# A minibinder's sheet against a transketolase-like domain

The starting design is a 64-residue minibinder that lays three strands and a loop against its target, a bacterial transketolase-like pyrimidine-binding domain-containing protein. All structures and effects described here come from computation, with no experiment behind them.

Target sequence: MSVRKSFTQLLYDEMSLDDRIILVVGDLGWKHFDQLRLTYPDRFINVGAAEQLMVGASVGMALQGKIPVAYSMTPFTIYRPFEFIRNYLERDEIPVKLVGAGRDKDYDWLGWSHWAHDDKIHLSGFENIDKLWPKDSDEMKSIFKEFIYSNRPTYLNLSR

Starting design: GRSDRVSDVFRLKLPSLGPERDLVIVIYRDRDGELRAAEFSALATASEETVLDQAYDLVDEILS

A model of the two together, with the target as the first chain:
């Protein structure tokens, strides 16, 4: 099982146990979230290619006591909302869970816009944001509970 | 007018609100400088200016 598929199953299962968990996504058409979307329709929010809105709304949800998971393709998760990551996650330490789908050249055929080789460099200055690159599905399973319930802003990268 | 304590305002859709309304999330700083949030629903046809005025009015009421 891939890291991404493992994450999806873990998230789906945990959402049955804790109604504070909300998934906010930046892109339509991710079939692996279909079951989650149908099961939790008010806890799955697709904002489309508007990842600044994805992160900003997630900040608001976290401030209201929810557990928002903001998920998009890695470059879109990091670069489109970078100002909000800097201001709200790093400076104000709001515990949004950022999830980037894709590592290195996992989506090589889609070109530079989808390459995820430089997230470590561009996030390295954010000392208040925890950062995770699980190597396989076993590690994803082992860290999932700490990730989802952490009171710190956290970035999680999922290989394909 | 515009409240100087409002940091950001966001609009999004929820199925339970139906197509006619948006959820609006307002991020603001309270009198102690602490970051807070509030929310309301707005007509989906409301202009950005109208939604901002509603957000400013809400925060002014909260902080009054």
């Amino acid at each position: 099982m891939s890291v991404r598929k493992s994450f999806t199953q873990l998230l789906y299962d945990e959402m049955s146990l804790d109604d504070r968990i909300i998934l906010v996504v930046g892109d339509l058409g991710w079939k692996h979230f279909d079951q989650l979307r149908l099961t939790y329709p008010d806890r799955f929010i697709n904002v489309g290619a508007a990842e600044q809105l994805m992160v900003g709304a997630s900040v608001g949800m976290a401030l209201q006591g929810k557990i928002p998971v903001a998920y998009s393709m890695t470059p879109f998760t990091i670069y489109r909302p970078f100002e909000f990551i800097r201001n709200y996650l790093e400076r104000d330490e709001i515990p949004v869970k950022l999830v980037g789908a894709g590592r290195d050249k996992d989506y090589d055929w889609l070109g530079w816009s989808h390459w995820a080789h430089d997230d470590k460099i561009h996030l390295s200055g954010f000392e208040n944001i925890d950062k995770l690159w699980p190597k396989d599905s076993d590690e994803m399973k082992s860290i999932f509970k700490e990730f989802i319930y952490s009171n710190r802003p956290t970035y999680l990268n999922l290989s394909r | 007018g515009r409240s100087d304590r409002v940091s950001d305002v966001f609009r999004l859709k929820l199925p339970s609100l139906g197509p006619e309304r948006d959820l609006v999330i307002v991020i603001y700083r309270d009198r102690d400088g602490e970051l807070r949030a509030a929310e309301f629903s707005a007509l989906a046809t409301a202009s950005e200016e109208t939604v901002l005025d509603q957000a400013y009015d809400l925060v002014d009421e909260i902080l009054s």

In the middle of the interface, binder Phe10, Ile25, Ile27 and Ala37 cover a helical stretch of the target running from Leu53 to Gln64. On one side, binder Ser7 and Asp8 hydrogen-bond to target Tyr88, Leu35 packs against that same ring, and Arg29 forms a salt bridge with target Asp92. On the other, binder Leu12 and Leu14 rest on target Ile45, Pro15 meets target Pro41, and Ser16 hydrogen-bonds to target Asp42. Binder Glu39 adds a hydrogen bond to target Gln64.

## The three strands

In a word, the prediction for Arg11Phe is worse. Binder Arg11, on the first strand, only grazes target Leu53, and with phenylalanine there the complex has no reliable placement. So faint a contact does not explain the loss, and the arginine stays.

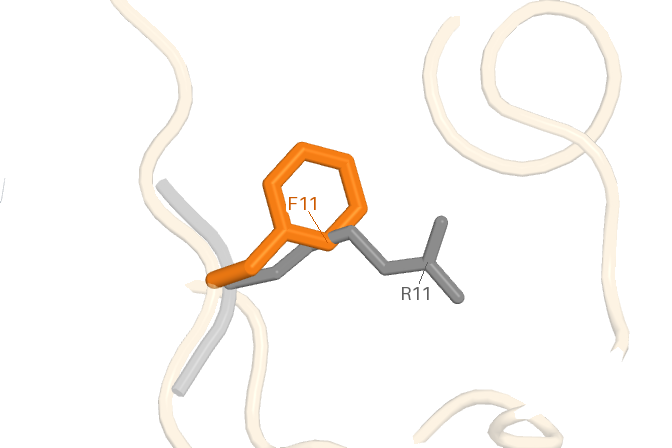
Arg11Phe on the earlier pose, with the old side chain gray and the new one orange; target residues, blue in these close-ups, are too distant to appear. The close-ups each come from a single predicted structure, whose polar contacts are dashed; some don't hold up in repeat predictions, and the text doesn't count them.

With Arg36Glu, the interface is predicted to weaken. Binder Arg36 sits on the third strand and just brushes target Leu63. Reversing its charge leaves the binding mode uncertain, for reasons the contacts do not reveal.

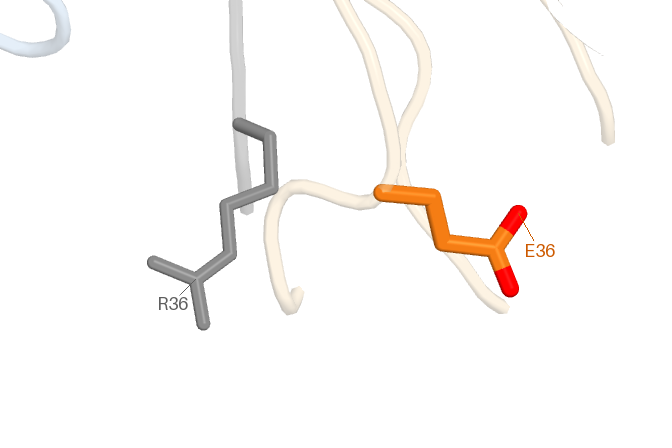
Arg36Glu on the earlier pose, with no target residue near enough to draw.

Built from the starting design, Ile27Val + Leu43Ala is the stronger predicted binder. On the second strand, Ile27 packed against target Val59, Gly60 and Tyr88; the shorter valine meets target Leu63, and binder Phe10 gains target Ala57. Binder position 43 has no lasting contact either way. Trimming a methyl group may let the sheet settle differently, though neither mutation can be credited alone. Both are carried forward.

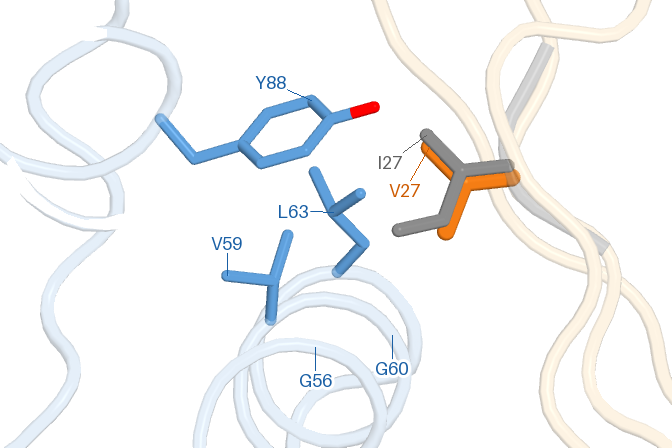
Ile27Val with target Gly56, Val59, Gly60, Leu63 and Tyr88.

## The loop and the surrounding strands

The short verdict on Ser16Ala + Pro19Ala is far worse, as modelled. Binder Ser16 hydrogen-bonds to target Asp42 through both backbone and side chain, while Pro19 stays clear of the target. The variant has no convincing docking. Alanine lacks the hydroxyl, and losing proline may loosen the loop, so either could be responsible.

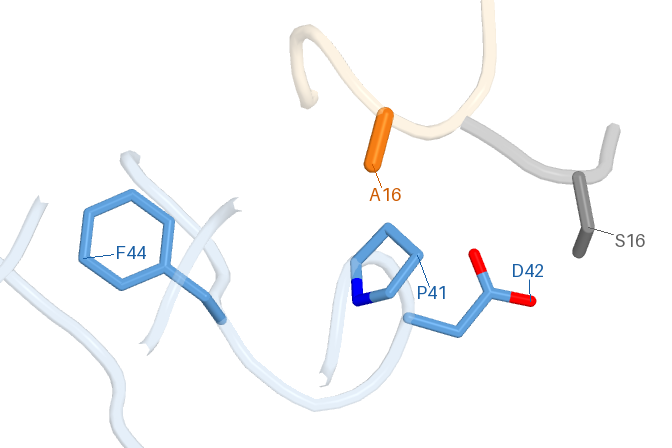
Ser16Ala on the earlier pose, with target Pro41, Asp42 and Phe44.

Under Arg36Met + Glu39Gln, the computed interface becomes much weaker. Binder Arg36 hardly reaches target Leu63, but Glu39 hydrogen-bonds to target Gln64. Glutamine can hydrogen-bond too, yet no clear arrangement emerges. A carboxylate may be the better acceptor here, although the methionine could equally be at fault.

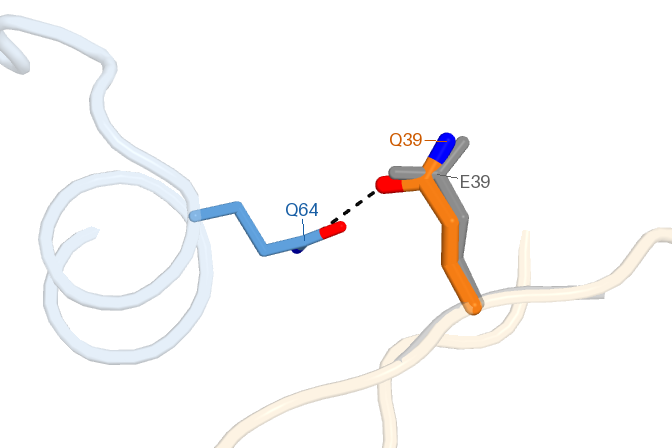
Glu39Gln beside target Gln64.

Next to the best design so far, Arg11His + Leu14Glu is predicted to bind more weakly. Binder Arg11 skims target Leu53, and Leu14 packs on target Asp42 and Ile45. The variant's position is unresolved. Glutamate would trade a hydrophobic contact for a negative charge beside an aspartate, a plausible penalty, but the other substitution at position 11 also lost ground.

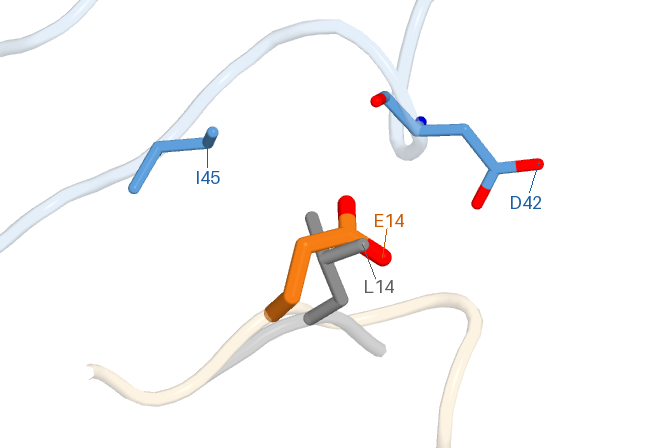
Leu14Glu with target Asp42 and Ile45.

I would sum up the prediction for Asp8Glu + Ile25Ser as much worse. Binder Asp8 lies against target Phe84 and Tyr88 and hydrogen-bonds to the tyrosine, while Ile25 covers target Ala57, Gly60 and Met61. No dependable pose remains. The longer acid may misplace its hydrogen bond, and serine would leave a nonpolar patch poorly covered; the two effects cannot be separated.

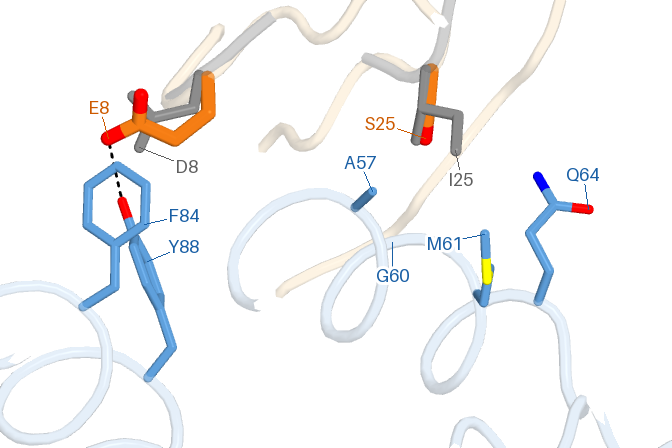
Asp8Glu + Ile25Ser with target Ala57, Gly60, Met61, Phe84 and Tyr88.

With Pro15His + Arg36Glu, the modelled interface grows stronger. Binder His15 packs on target Pro41 as the proline did, and Glu36 remains at the fringe of target Leu63. Binder Arg29 is no longer close to target Arg91, which may relieve some repulsion. Arg36Glu alone was unfavorable in the starting design, so its effect may depend on context, or the histidine may outweigh it. Both mutations join the best design so far.

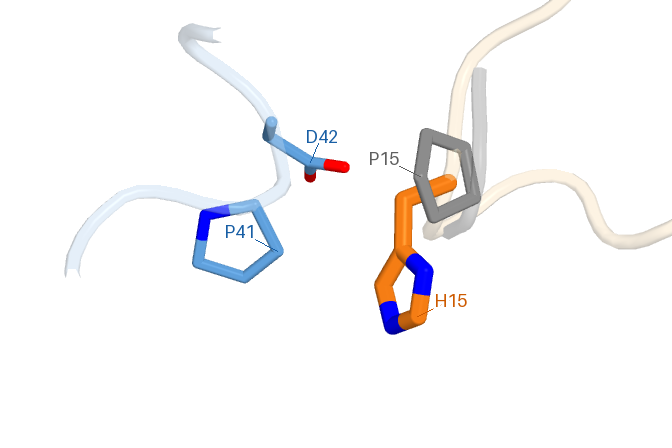
Pro15His with target Pro41 and Asp42.

## The middle of the sheet

Phe10Tyr + Leu12Met, made from that new design, is a far weaker binder by prediction. Binder Phe10 nestles among target Leu53, Gly56, Ala57 and Phe84, and Leu12 rests on target Ile45. The variant cannot be placed with confidence. Tyrosine would push a hydroxyl into nonpolar surroundings, while methionine swaps a branched side chain for a flexible one.

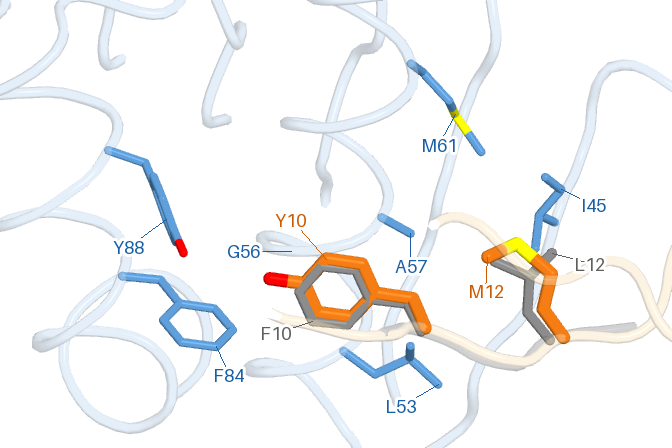
Phe10Tyr + Leu12Met with target Ile45, Leu53, Gly56, Ala57 and Phe84.

Put briefly, Ala37Met computes as far worse. The methyl group of binder Ala37 fits against target Gly60, Leu63 and Gln64, and with methionine the complex loses its defined geometry. Glycine lets the sheet come very close to the helix, so there is probably no room for a long side chain.

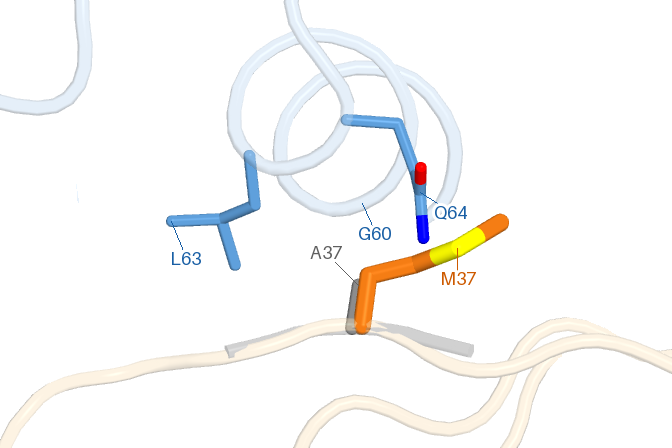
Ala37Met with target Gly60, Leu63 and Gln64.

Under Ile25Arg, the interface is expected to weaken sharply. Arginine puts a long, charged side chain where the binder's isoleucine covered target Ala57, Gly60 and Met61, and no credible docking results. Together with the earlier serine variant, this suggests that the patch needs a hydrophobic partner.

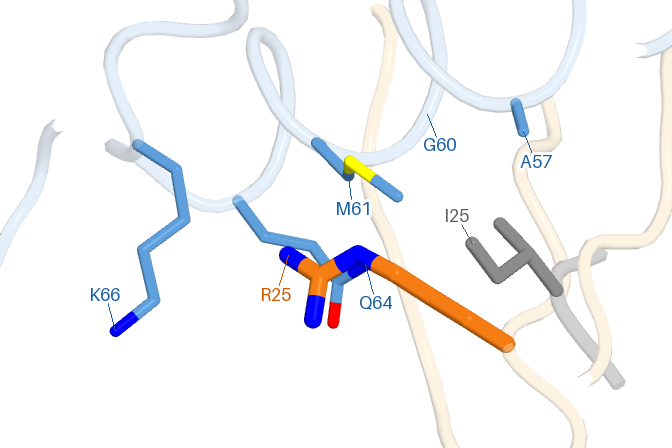
Ile25Arg on the earlier pose, with target Ala57, Gly60, Met61, Gln64 and Lys66.

The Glu36Pro variant is a much weaker predicted binder than the best design so far. Binder Glu36 has only a glancing contact with target Leu63, yet the proline variant finds no settled pose. The likely problem is the backbone: proline lacks the amide hydrogen used in strand pairing and could distort the strand between binder Leu35 and Ala37.

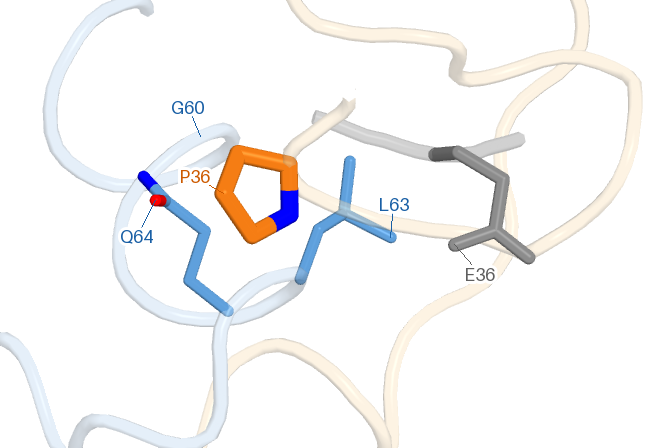
Glu36Pro on the earlier pose, with target Gly60, Leu63 and Gln64.

For Leu12Met alone, the one-word forecast is worse. The methionine keeps target Ile45 and also reaches target Ala57, but binder Ile25 loses Ala57, and binder Glu39 loses its hydrogen bond to target Gln64. The new contact seems to come at the expense of existing ones. Since the loss was larger with Phe10Tyr included, the tyrosine probably did harm of its own.

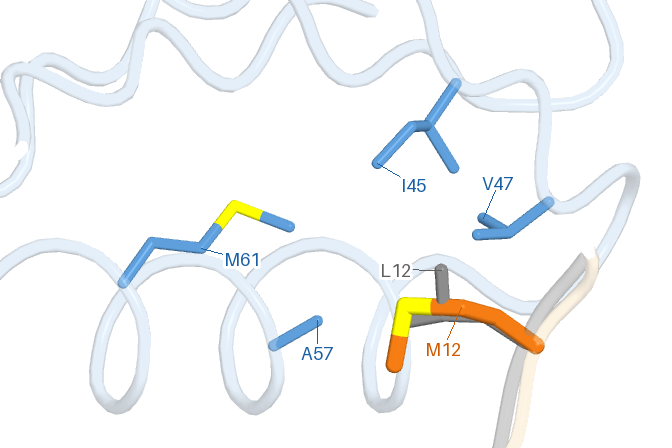
Leu12Met with target Ile45, Val47, Ala57 and Met61.

With Ala37Asn, the predicted interface is again much weaker, and the binder's placement becomes uncertain. Asparagine is shorter than methionine and polar, but it too exceeds the alanine that fitted against target Gly60, Leu63 and Gln64. Similar losses from such different chemistry point to size as the constraint.

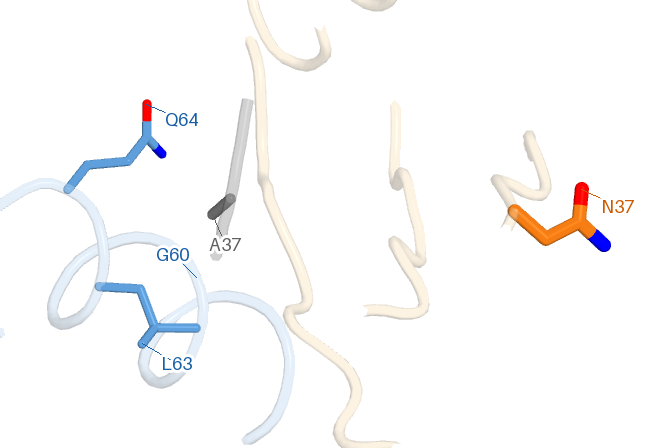
Ala37Asn on the earlier pose, with target Gly60, Leu63 and Gln64.

## The charged rim, the binder's helix and the Phe10 site

Derived from the best design so far, Arg29Glu + Glu36Lys is modelled as a far weaker binder. Binder Arg29 pairs with target Asp92, whereas Glu36 is marginal beside target Leu63. The variant has no trustworthy pose. Turning the salt bridge into two facing acids is the likelier cause, particularly as position 36 has tolerated positive arginine, but the lysine is not tested alone.

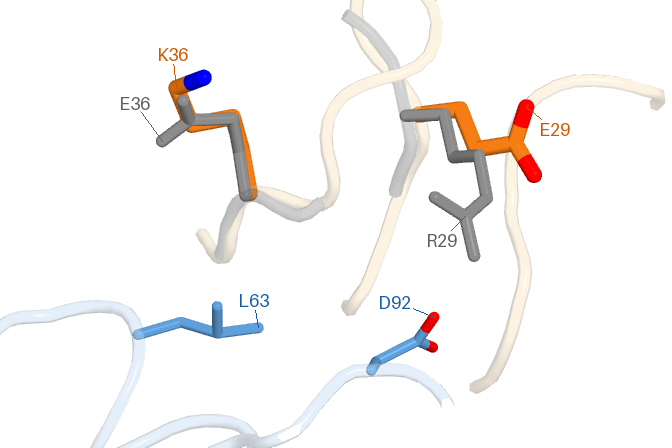
Arg29Glu + Glu36Lys with target Leu63 and Asp92.

Summed up, Glu61Arg is far better in the prediction. This position lies on the binder's helix, and neither glutamate nor arginine makes a persistent contact with the target, so the contacts do not explain the gain. An effect on the binder's fold or overall charge is conceivable. The mutation is carried forward.

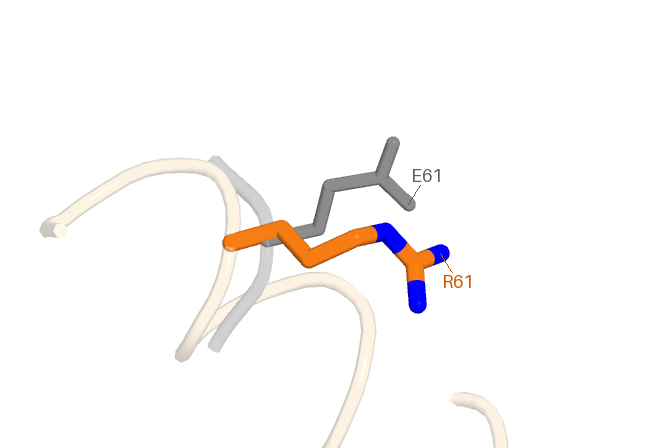
Glu61Arg, with no target residue close enough to show.

Under Phe10Leu + Val27Tyr, the computed interface weakens greatly, leaving no well-defined complex. Binder Phe10 was packed against target Leu53, Gly56, Ala57 and Phe84, and Val27 by now against target Leu63 and Tyr88. Leucine may underfill the first site and tyrosine overcrowd the second, but the blame cannot be divided.

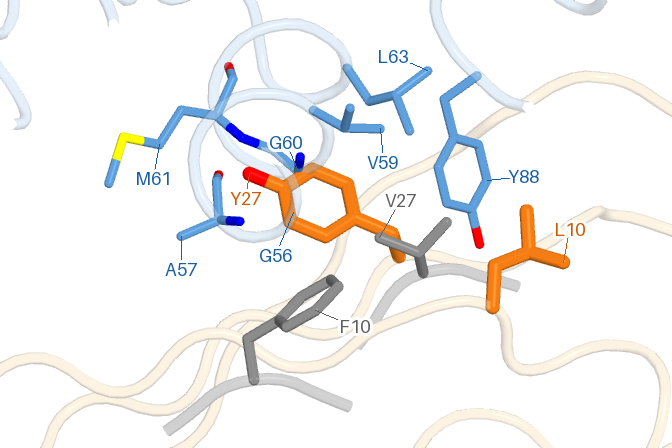
Phe10Leu + Val27Tyr on the earlier pose, with target Gly56, Ala57, Gly60, Leu63 and Tyr88.

Against the best design so far, Phe10Gln + Lys13Tyr is expected to bind far more weakly. Binder Lys13, in the loop, only skirts target Ile45, while glutamine puts a polar amide in the ring's nonpolar site by target Leu53 and Phe84. No firm pose emerges. Losing the ring seems the more probable cause, although Lys13Tyr may contribute.

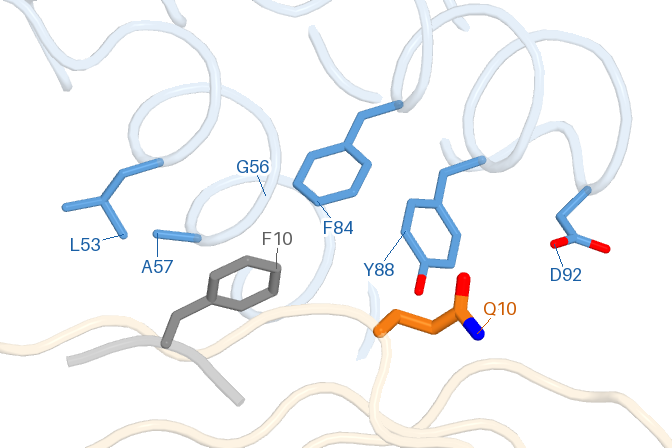
Phe10Gln on the earlier pose, with target Leu53, Gly56, Ala57, Phe84 and Tyr88.

## What this target wants

The best design overall carries Pro15His + Ile27Val + Arg36Glu + Leu43Ala + Glu61Arg. It is predicted to be far better than the start, with a confidently modelled interface in which binder His15 also makes a backbone hydrogen bond to target Asp42.

Final design: GRSDRVSDVFRLKLHSLGPERDLVIVVYRDRDGELEAAEFSAAATASEETVLDQAYDLVDRILS

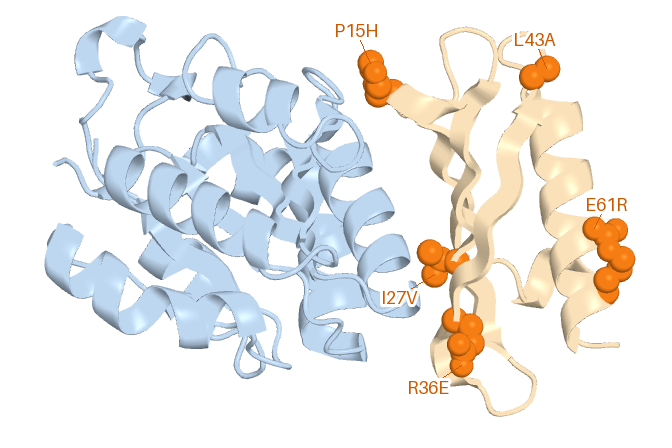
The final complex, with the target pale blue, the binder pale orange and the side chains that differ from the start as orange spheres.

The predictions favor a closely fitted hydrophobic sheet over the target's helix around Gly56 and Gly60. On the binder, that means isoleucine at 25, a compact valine at 27, a small alanine at 37 and leucine at 12, with Leu14 and Leu35 packing at the sides. Phenylalanine looks best at 10, though it was only ever replaced alongside another mutation.

Around that center, the predictions favor keeping binder Ser7 and Asp8 at target Tyr88, Ser16 at target Asp42, Arg29 at target Asp92, and Glu39 at target Gln64, although none was tested singly. They also favor arginine at binder position 61, away from the interface, for reasons that remain unclear.

The changes they disfavor are bulk at binder position 37, polar or charged groups in the hydrophobic center, proline within the third strand, and acids facing target Asp42 or Asp92. A longer side chain that gains a contact can still be a poorer choice if its neighbors lose theirs.